The target was a NifB/NifX family molybdenum-iron cluster-binding protein from Eubacteriales, possibly a single domain of the full protein. Its binding site comprised two helical stretches and the loops beside them, and the binder was a 126-residue nanobody (VHH).

Target sequence: MKICISSTMDKEGAIADKRFGRCPYYAIYDQATKDYHFIENEGLAEAHGAGLKAAQTMVDQGVQVVITGNVGPNALRVLDAGHIKTFAMKGNKVEDQIKYYQAGELKEITTPGAPHGGKGRNGFGHQR

Starting nanobody sequence: EVQLVESGGGLVQPGGSLRLSCAASGFTFSDYLMYWVRQAPGKGLEWVATIGQDSGTKYYVDSVKGRFTISRDNAKKSLYLQMNSLRAEDTAVYYCARLGVSLSGGLTLATIFHYRGQGTLVTVSS

Modelled complex:
Amino acid sequence: MKICISSTMDKEGAIADKRFGRCPYYAIYDQATKDYHFIENEGLAEAHGAGLKAAQTMVDQGVQVVITGNVGPNALRVLDAGHIKTFAMKGNKVEDQIKYYQAGELKEITTPGAPHGGKGRNGFGHQR
Amino acid sequence: EVQLVESGGGLVQPGGSLRLSCAASGFTFSDYLMYWVRQAPGKGLEWVATIGQDSGTKYYVDSVKGRFTISRDNAKKSLYLQMNSLRAEDTAVYYCARLGVSLSGGLTLATIFHYRGQGTLVTVSS
């Protein structure tokens, strides 16, 4: 199982970033090896759709869990399509999030925050 | 260019079986989760099944659990859906899909599964 944590830095000891779509890095924890690897947020330069690119990246990385603070409705729909469960972080350290997740202490994010650019909340509802 | 070509659809009686196939080209097949989605007459797309890159992880919509089996062969760049105990409710056009989100406009299953083929028709009827 691989677990993604939105991060402000690309190293252990990093402070978690609350923003799923706008954080500079993602920490990908592999439960089998107990190692982190870090990837840059390639969507950060995008004027729109940074959260969508981030969600697509997590699906392509084989991530099954995302731990973050805020996620837009569009990103959440893509994460759901990729079978990725999303949890609200606790405290502010990347390294602590795995312990909180494994202890069942994180609350699942099932409703999105407002998207950047003003779109409202959606389930798998129709957009045009 | 991403191409997905479905085959194996047909007319079958309730309780029957069919096996759908999908040939993929134009992308590194083994790098992506693969999906079956379907569209019943007069309805929108419905997600049916997902398989992970290494075939170790499989997900199904509740209505097909225990009846349908998704599988893949990465060497042949092929995706499969074995459908057993078919019901009238399974009548639909079935699409092989890869997740690939359009960054413009709203999100529907059609825009989330932008990469899909022309589909293969499955009709379950007495």

Residues are numbered sequentially along each chain, without an antibody numbering scheme. All structures and effects on binding were predicted by computation, and none was measured in an experiment.

In the starting model, the nanobody's CDR1 placed Y32 against target D60 and hydrogen-bonded through Y35 to the backbone of target A81. Binder W47, T50 and Y59 gathered around target H83, while CDR3 laid L99, V101 and L107 across the helices. Each design was made from, and compared with, the best sequence so far, called the template. Mutations always refer to the nanobody.

## Design 1: T50S, V101L, G106D

Together, T50S, V101L and G106D increased predicted affinity, and this design became the template. Serine retained threonine's hydroxyl and the hydrogen bond to target H83. The longer L101 rested on target Q56 instead of V78, and D106 grazed target N74, where glycine had made no steady contact. No single mutation could be credited.

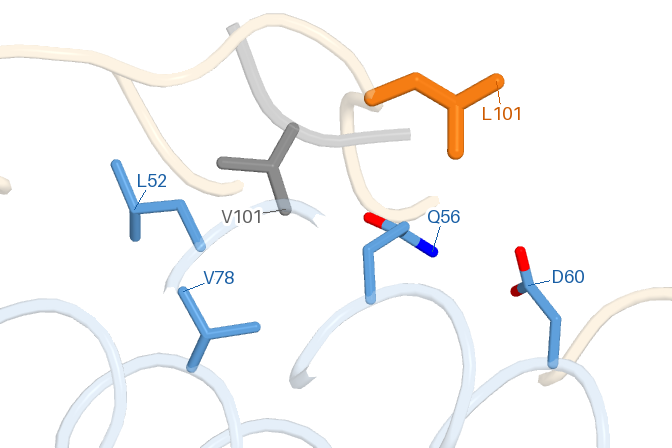
V101L is shown near target L52, Q56, D60 and V78, with the old side chain gray, the new one orange and target residues blue. These views use one predicted model apiece and draw its polar contacts as dashes; a bond that most other predictions lack is treated as absent in the text.

## Design 2: L99Y

L99Y was predicted to impair binding severely. In CDR3, leucine had lain against target Q56 and V59, but with tyrosine the nanobody could not be placed reliably. The larger, rigid ring probably did not fit the space against this helix.

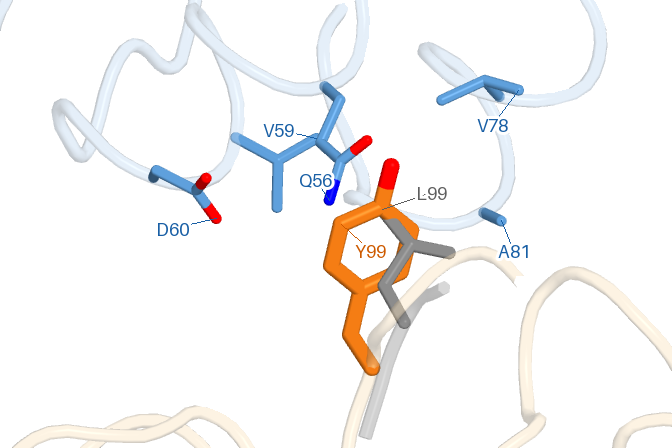
L99Y is shown with target Q56, V59, D60, V78 and A81.

## Design 3: S50T, G56S, L109S

The design carrying S50T, G56S and L109S greatly underperformed in silico and gave no dependable complex. Threonine had already been accommodated at binder position 50, so suspicion fell on the other mutations. L109S removed a hydrophobic partner of target F124, while G56S may have restricted CDR2 at a position without steady target contact.

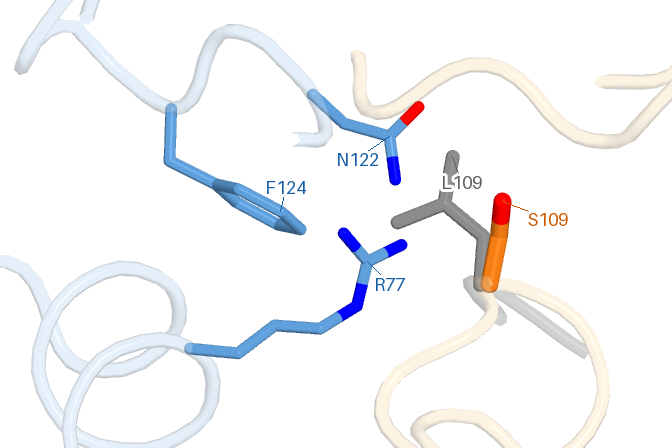
L109S is overlaid on the template's pose beside target R77, N122 and F124.

## Design 4: S50K, L101I, L107I

Predicted affinity decreased sharply with S50K, L101I and L107I, and the binding mode became uncertain. Lysine put a long, charged chain where serine had bonded to target H83. The isoleucines moved branching closer to the backbone where leucines had met target Q56, N74 and R77. Any of these could have disturbed the fit.

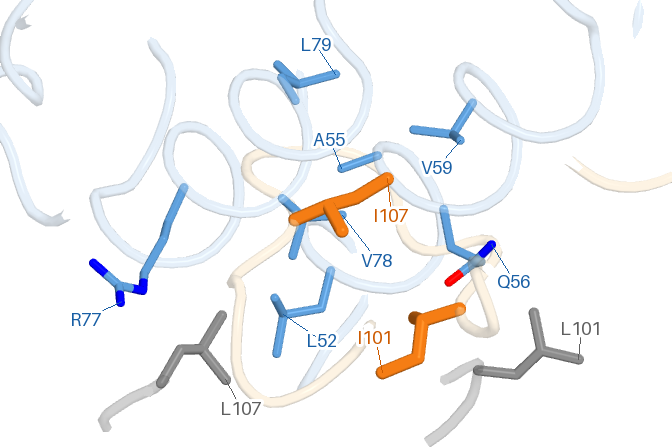
L107I and L101I are overlaid on the template's pose with target L52, A55, Q56, V59, R77, V78 and L79.

## Design 5: L33Q, G100N

Pairing L33Q with G100N caused a large decrease in predicted affinity and left no reliable pose. Binder L33 had contacted target V59 and G82, while binder G100 had only brushed target Q56. Either added polarity in CDR1 or the loss of a flexible glycine in CDR3 could have been responsible, and this design alone could not separate them.

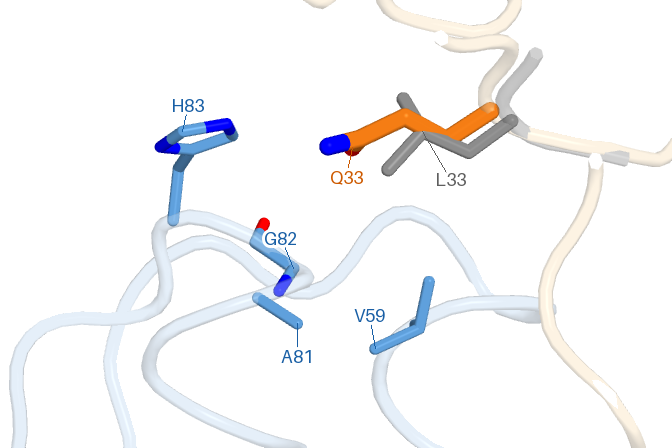
L33Q is shown with target V59, A81, G82 and H83.

## Design 6: Q53P, L101V, L109I

Q53P, L101V and L109I left predicted affinity about unchanged, so the template was kept. Proline gave up glutamine's hydrogen bonds to the backbone of target V59 and D60, and I109 lost contact with target F124. Valine, however, reached target L52 and V78 and formed a backbone hydrogen bond to target Q56. Gains and losses may have cancelled.

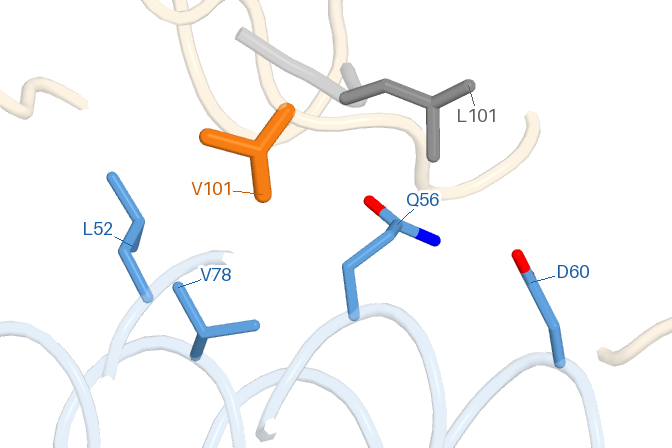
L101V is shown with target L52, Q56, D60 and V78.

## Design 7: Y35V, G100S

With Y35V and G100S, the nanobody underperformed by a wide margin in silico, and its placement was unresolved. Valine lacked both the reach and the hydroxyl of the tyrosine that had bonded to the backbone of target A81. Replacing binder G100 may also have contributed.

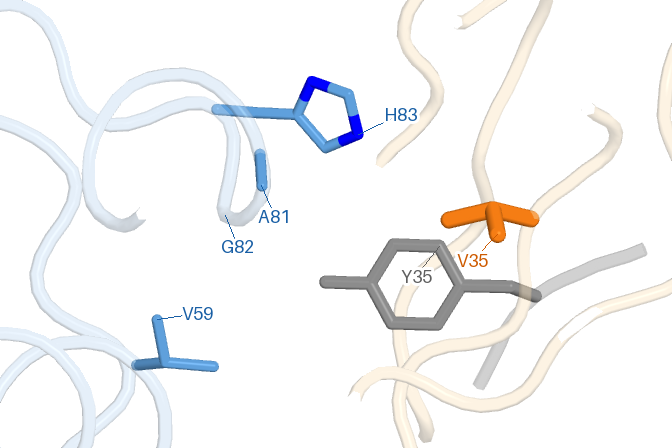
Y35V is shown with target V59, A81, G82 and H83.

## Design 8: Y59L, L103Y

Y59L and L103Y were predicted to impair binding greatly. The first removed a CDR2 aromatic ring from target H83, and the second enlarged a CDR3 residue that had only skimmed target L52 and V78. Without a trustworthy model of the complex, lost packing could not be distinguished from crowding.

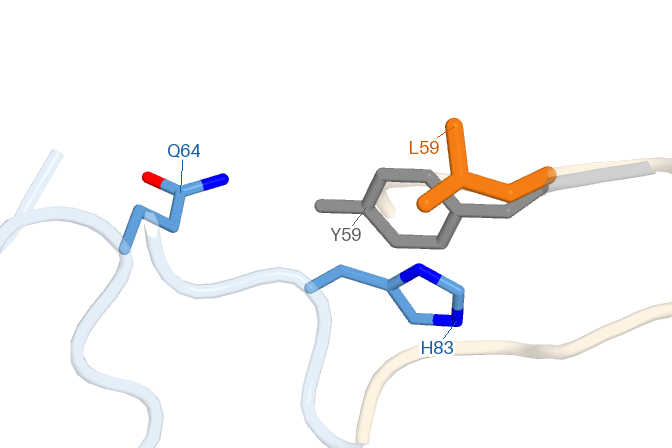
Y59L is overlaid on the template's pose beside target Q64 and H83.

## Design 9: L33Q, L101V

The combination of L33Q and L101V outperformed the template in silico and replaced it. Glutamine exchanged leucine's nonpolar contacts for a hydrogen bond to the backbone of target G82. V101 again met target L52 and V78 and bonded through its backbone to target Q56, while binder L99 gained contact with target V78.

The success of a design containing L33Q suggested that G100N had been the main liability in design 5, although the two designs also differed at position 101.

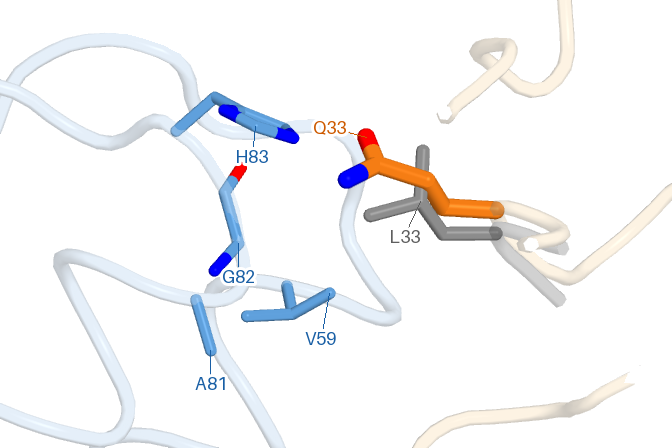
L33Q is shown beside target V59, A81, G82 and H83.

## Design 10: V101T

V101T alone decreased predicted affinity steeply. Threonine resembles valine in shape but carries a hydroxyl in place of a methyl group. It lost the contacts with target L52 and V78 and the hydrogen bond to target Q56, which it now scarcely reached. Binder Q33 also lost its bond to target G82. The hydrophobic patch between the helices apparently needed a nonpolar partner.

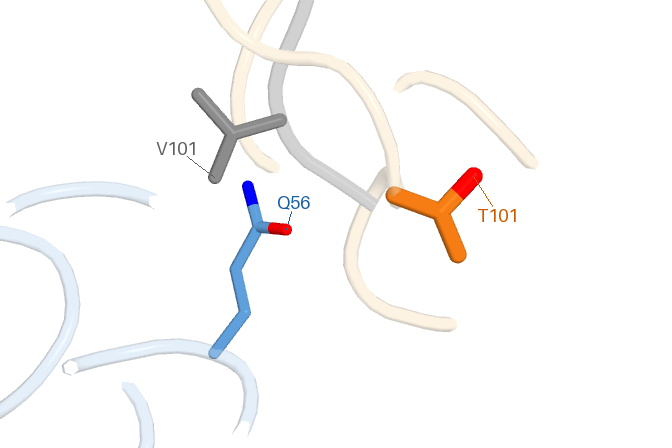
V101T is shown near target Q56, with the template overlaid on the new pose.

## Design 11: G52R

G52R was predicted to improve binding and was carried into the template. Glycine at this CDR2 position had made no lasting contact. Arginine extended to a target loop, lying against G62 and Q64 and hydrogen-bonding to the G62 backbone. Its length and terminal hydrogen-bond donors probably allowed it to widen the interface while existing contacts stayed in place.

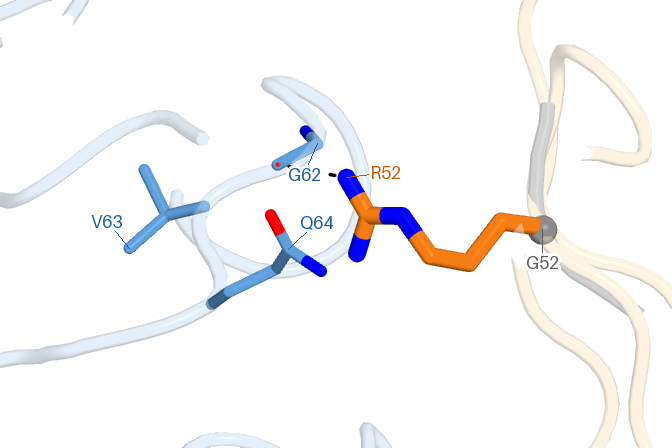
G52R is shown with target G62, V63 and Q64.

## Design 12: S50R, L107Q

Introducing S50R and L107Q greatly decreased predicted affinity, and no convincing complex emerged. Arginine, like lysine earlier, may have been too large for the space beside target H83. Glutamine made position 107 polar, where leucine had covered target L52, N74 and R77. The two effects were not separated.

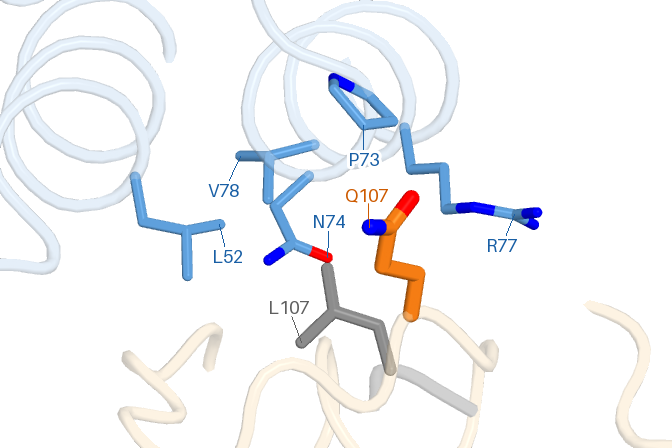
L107Q is shown with target L52, P73, N74, R77 and V78.

## Design 13: Q33H, S50M, L99H

The Q33H, S50M and L99H design underperformed heavily in silico, with no well-defined pose. It replaced the binder's hydrogen-bonding partners for target G82 and H83. It also put a polar ring where leucine had nestled among target Q56, V59, V78 and A81. Harm from that ring would be consistent with L99Y, but was not isolated here.

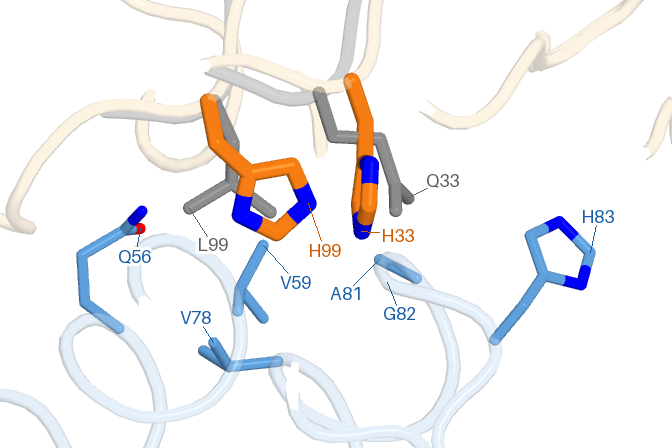
L99H and Q33H are shown with target Q56, V59, V78, A81, G82 and H83.

## Design 14: Y32W

A large decrease in predicted affinity followed Y32W. Tryptophan still lay against target D60, but binder Q53 lost its bond to the backbone of target V59, and binder L99 exchanged packing against target Q56 for a backbone hydrogen bond. The bulkier ring may have shifted neighboring loops, although these changes only partly explained the loss.

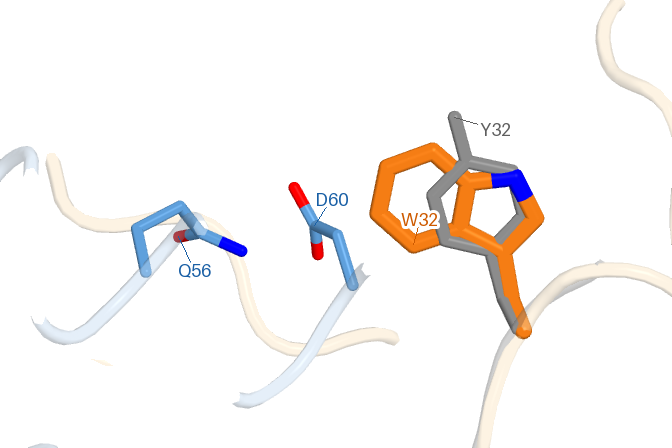
Y32W is shown near target Q56 and D60, with the template overlaid on the new pose.

## Design 15: G100T, V101N, L107P

The CDR3 mutations G100T, V101N and L107P were predicted to impair binding strongly. T100 gained a backbone hydrogen bond to target Q56, but polar N101 lost its own, along with the contact with target V78. Proline preserved the packing at position 107 but not the backbone bond to target R77. The loss of valine's nonpolar contact echoed V101T and plausibly contributed.

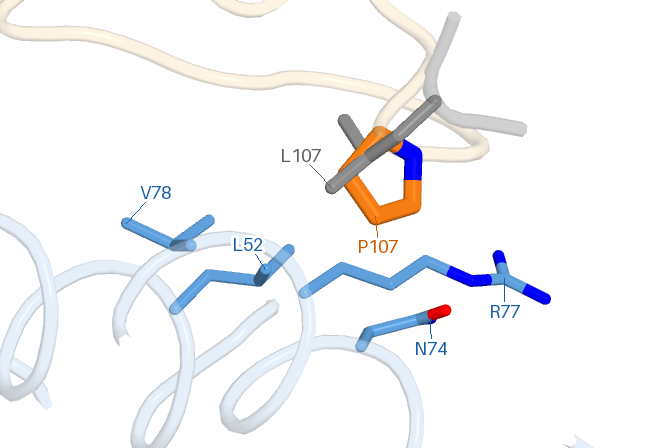
L107P is shown with target L52, N74, R77 and V78.

## Design 16: R52K

R52K underperformed the template in silico. Lysine kept the positive charge and the contact with target Q64, but left target G62 and bonded to the backbone of target G82 instead. Arginine's advantage therefore seemed to lie in its reach and hydrogen-bonding geometry rather than in charge alone.

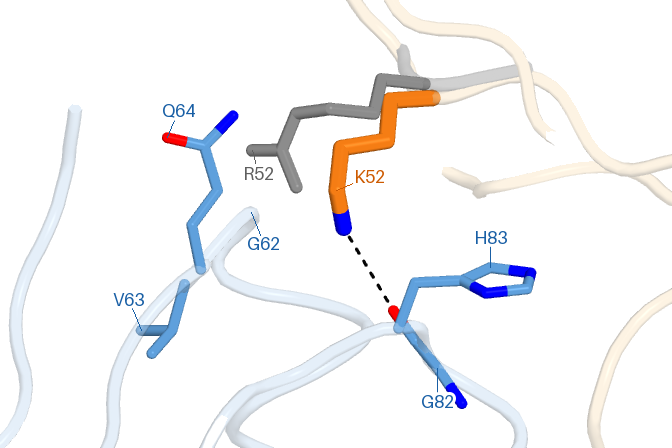
R52K is shown with target G62, V63, Q64, G82 and H83.

## Design 17: Y59N

Y59N decreased predicted affinity greatly. Asparagine still touched target H83, so the contacts alone did not explain the result. A small amide may have been a poor substitute for a broad aromatic surface against histidine, a reading also consistent with the design containing Y59L.

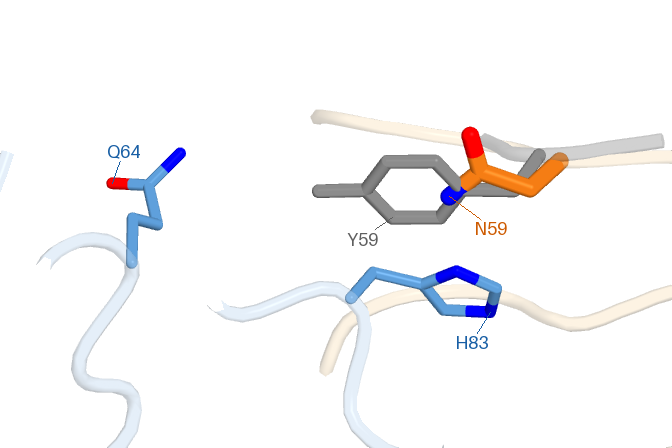
Y59N is shown with target Q64 and H83.

## The resulting nanobody and the target's preferences

Design 11 was the best overall, differing from the start by L33Q, T50S, G52R and G106D. It far outperformed the starting nanobody in silico, although its interface was predicted with only moderate confidence.

Final sequence: EVQLVESGGGLVQPGGSLRLSCAASGFTFSDYQMYWVRQAPGKGLEWVASIRQDSGTKYYVDSVKGRFTISRDNAKKSLYLQMNSLRAEDTAVYYCARLGVSLSGDLTLATIFHYRGQGTLVTVSS

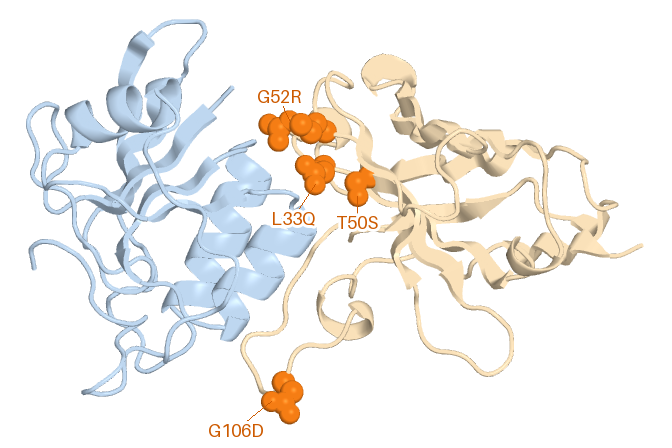
The whole final complex is shown with the target pale blue, the nanobody pale orange and side chains that differ from the start as orange spheres.

Against the target's helices, the predictions favored aliphatic side chains in CDR3: L99 on target Q56, V59, V78 and A81, V101 on target V78, and L107 on target L52, N74 and R77. Around target H83, they favored a small hydroxyl-bearing residue at binder position 50, accompanied by aromatic W47 and Y59. Exposed target backbone was met by polar side chains, with binder Q33 bonding to target G82, Y35 to target A81, R52 to target G62, and Q53 to target V59 and D60.

The clearest changes to avoid, each predicted to impair binding on its own, were larger rings at binder positions 32 and 99, polar threonine at 101, asparagine at 59 and lysine in place of R52. Long side chains at position 50 and replacements of binder Y35, G100 or L107 were also disfavored, but only in combination with other mutations, so those warnings remained less certain.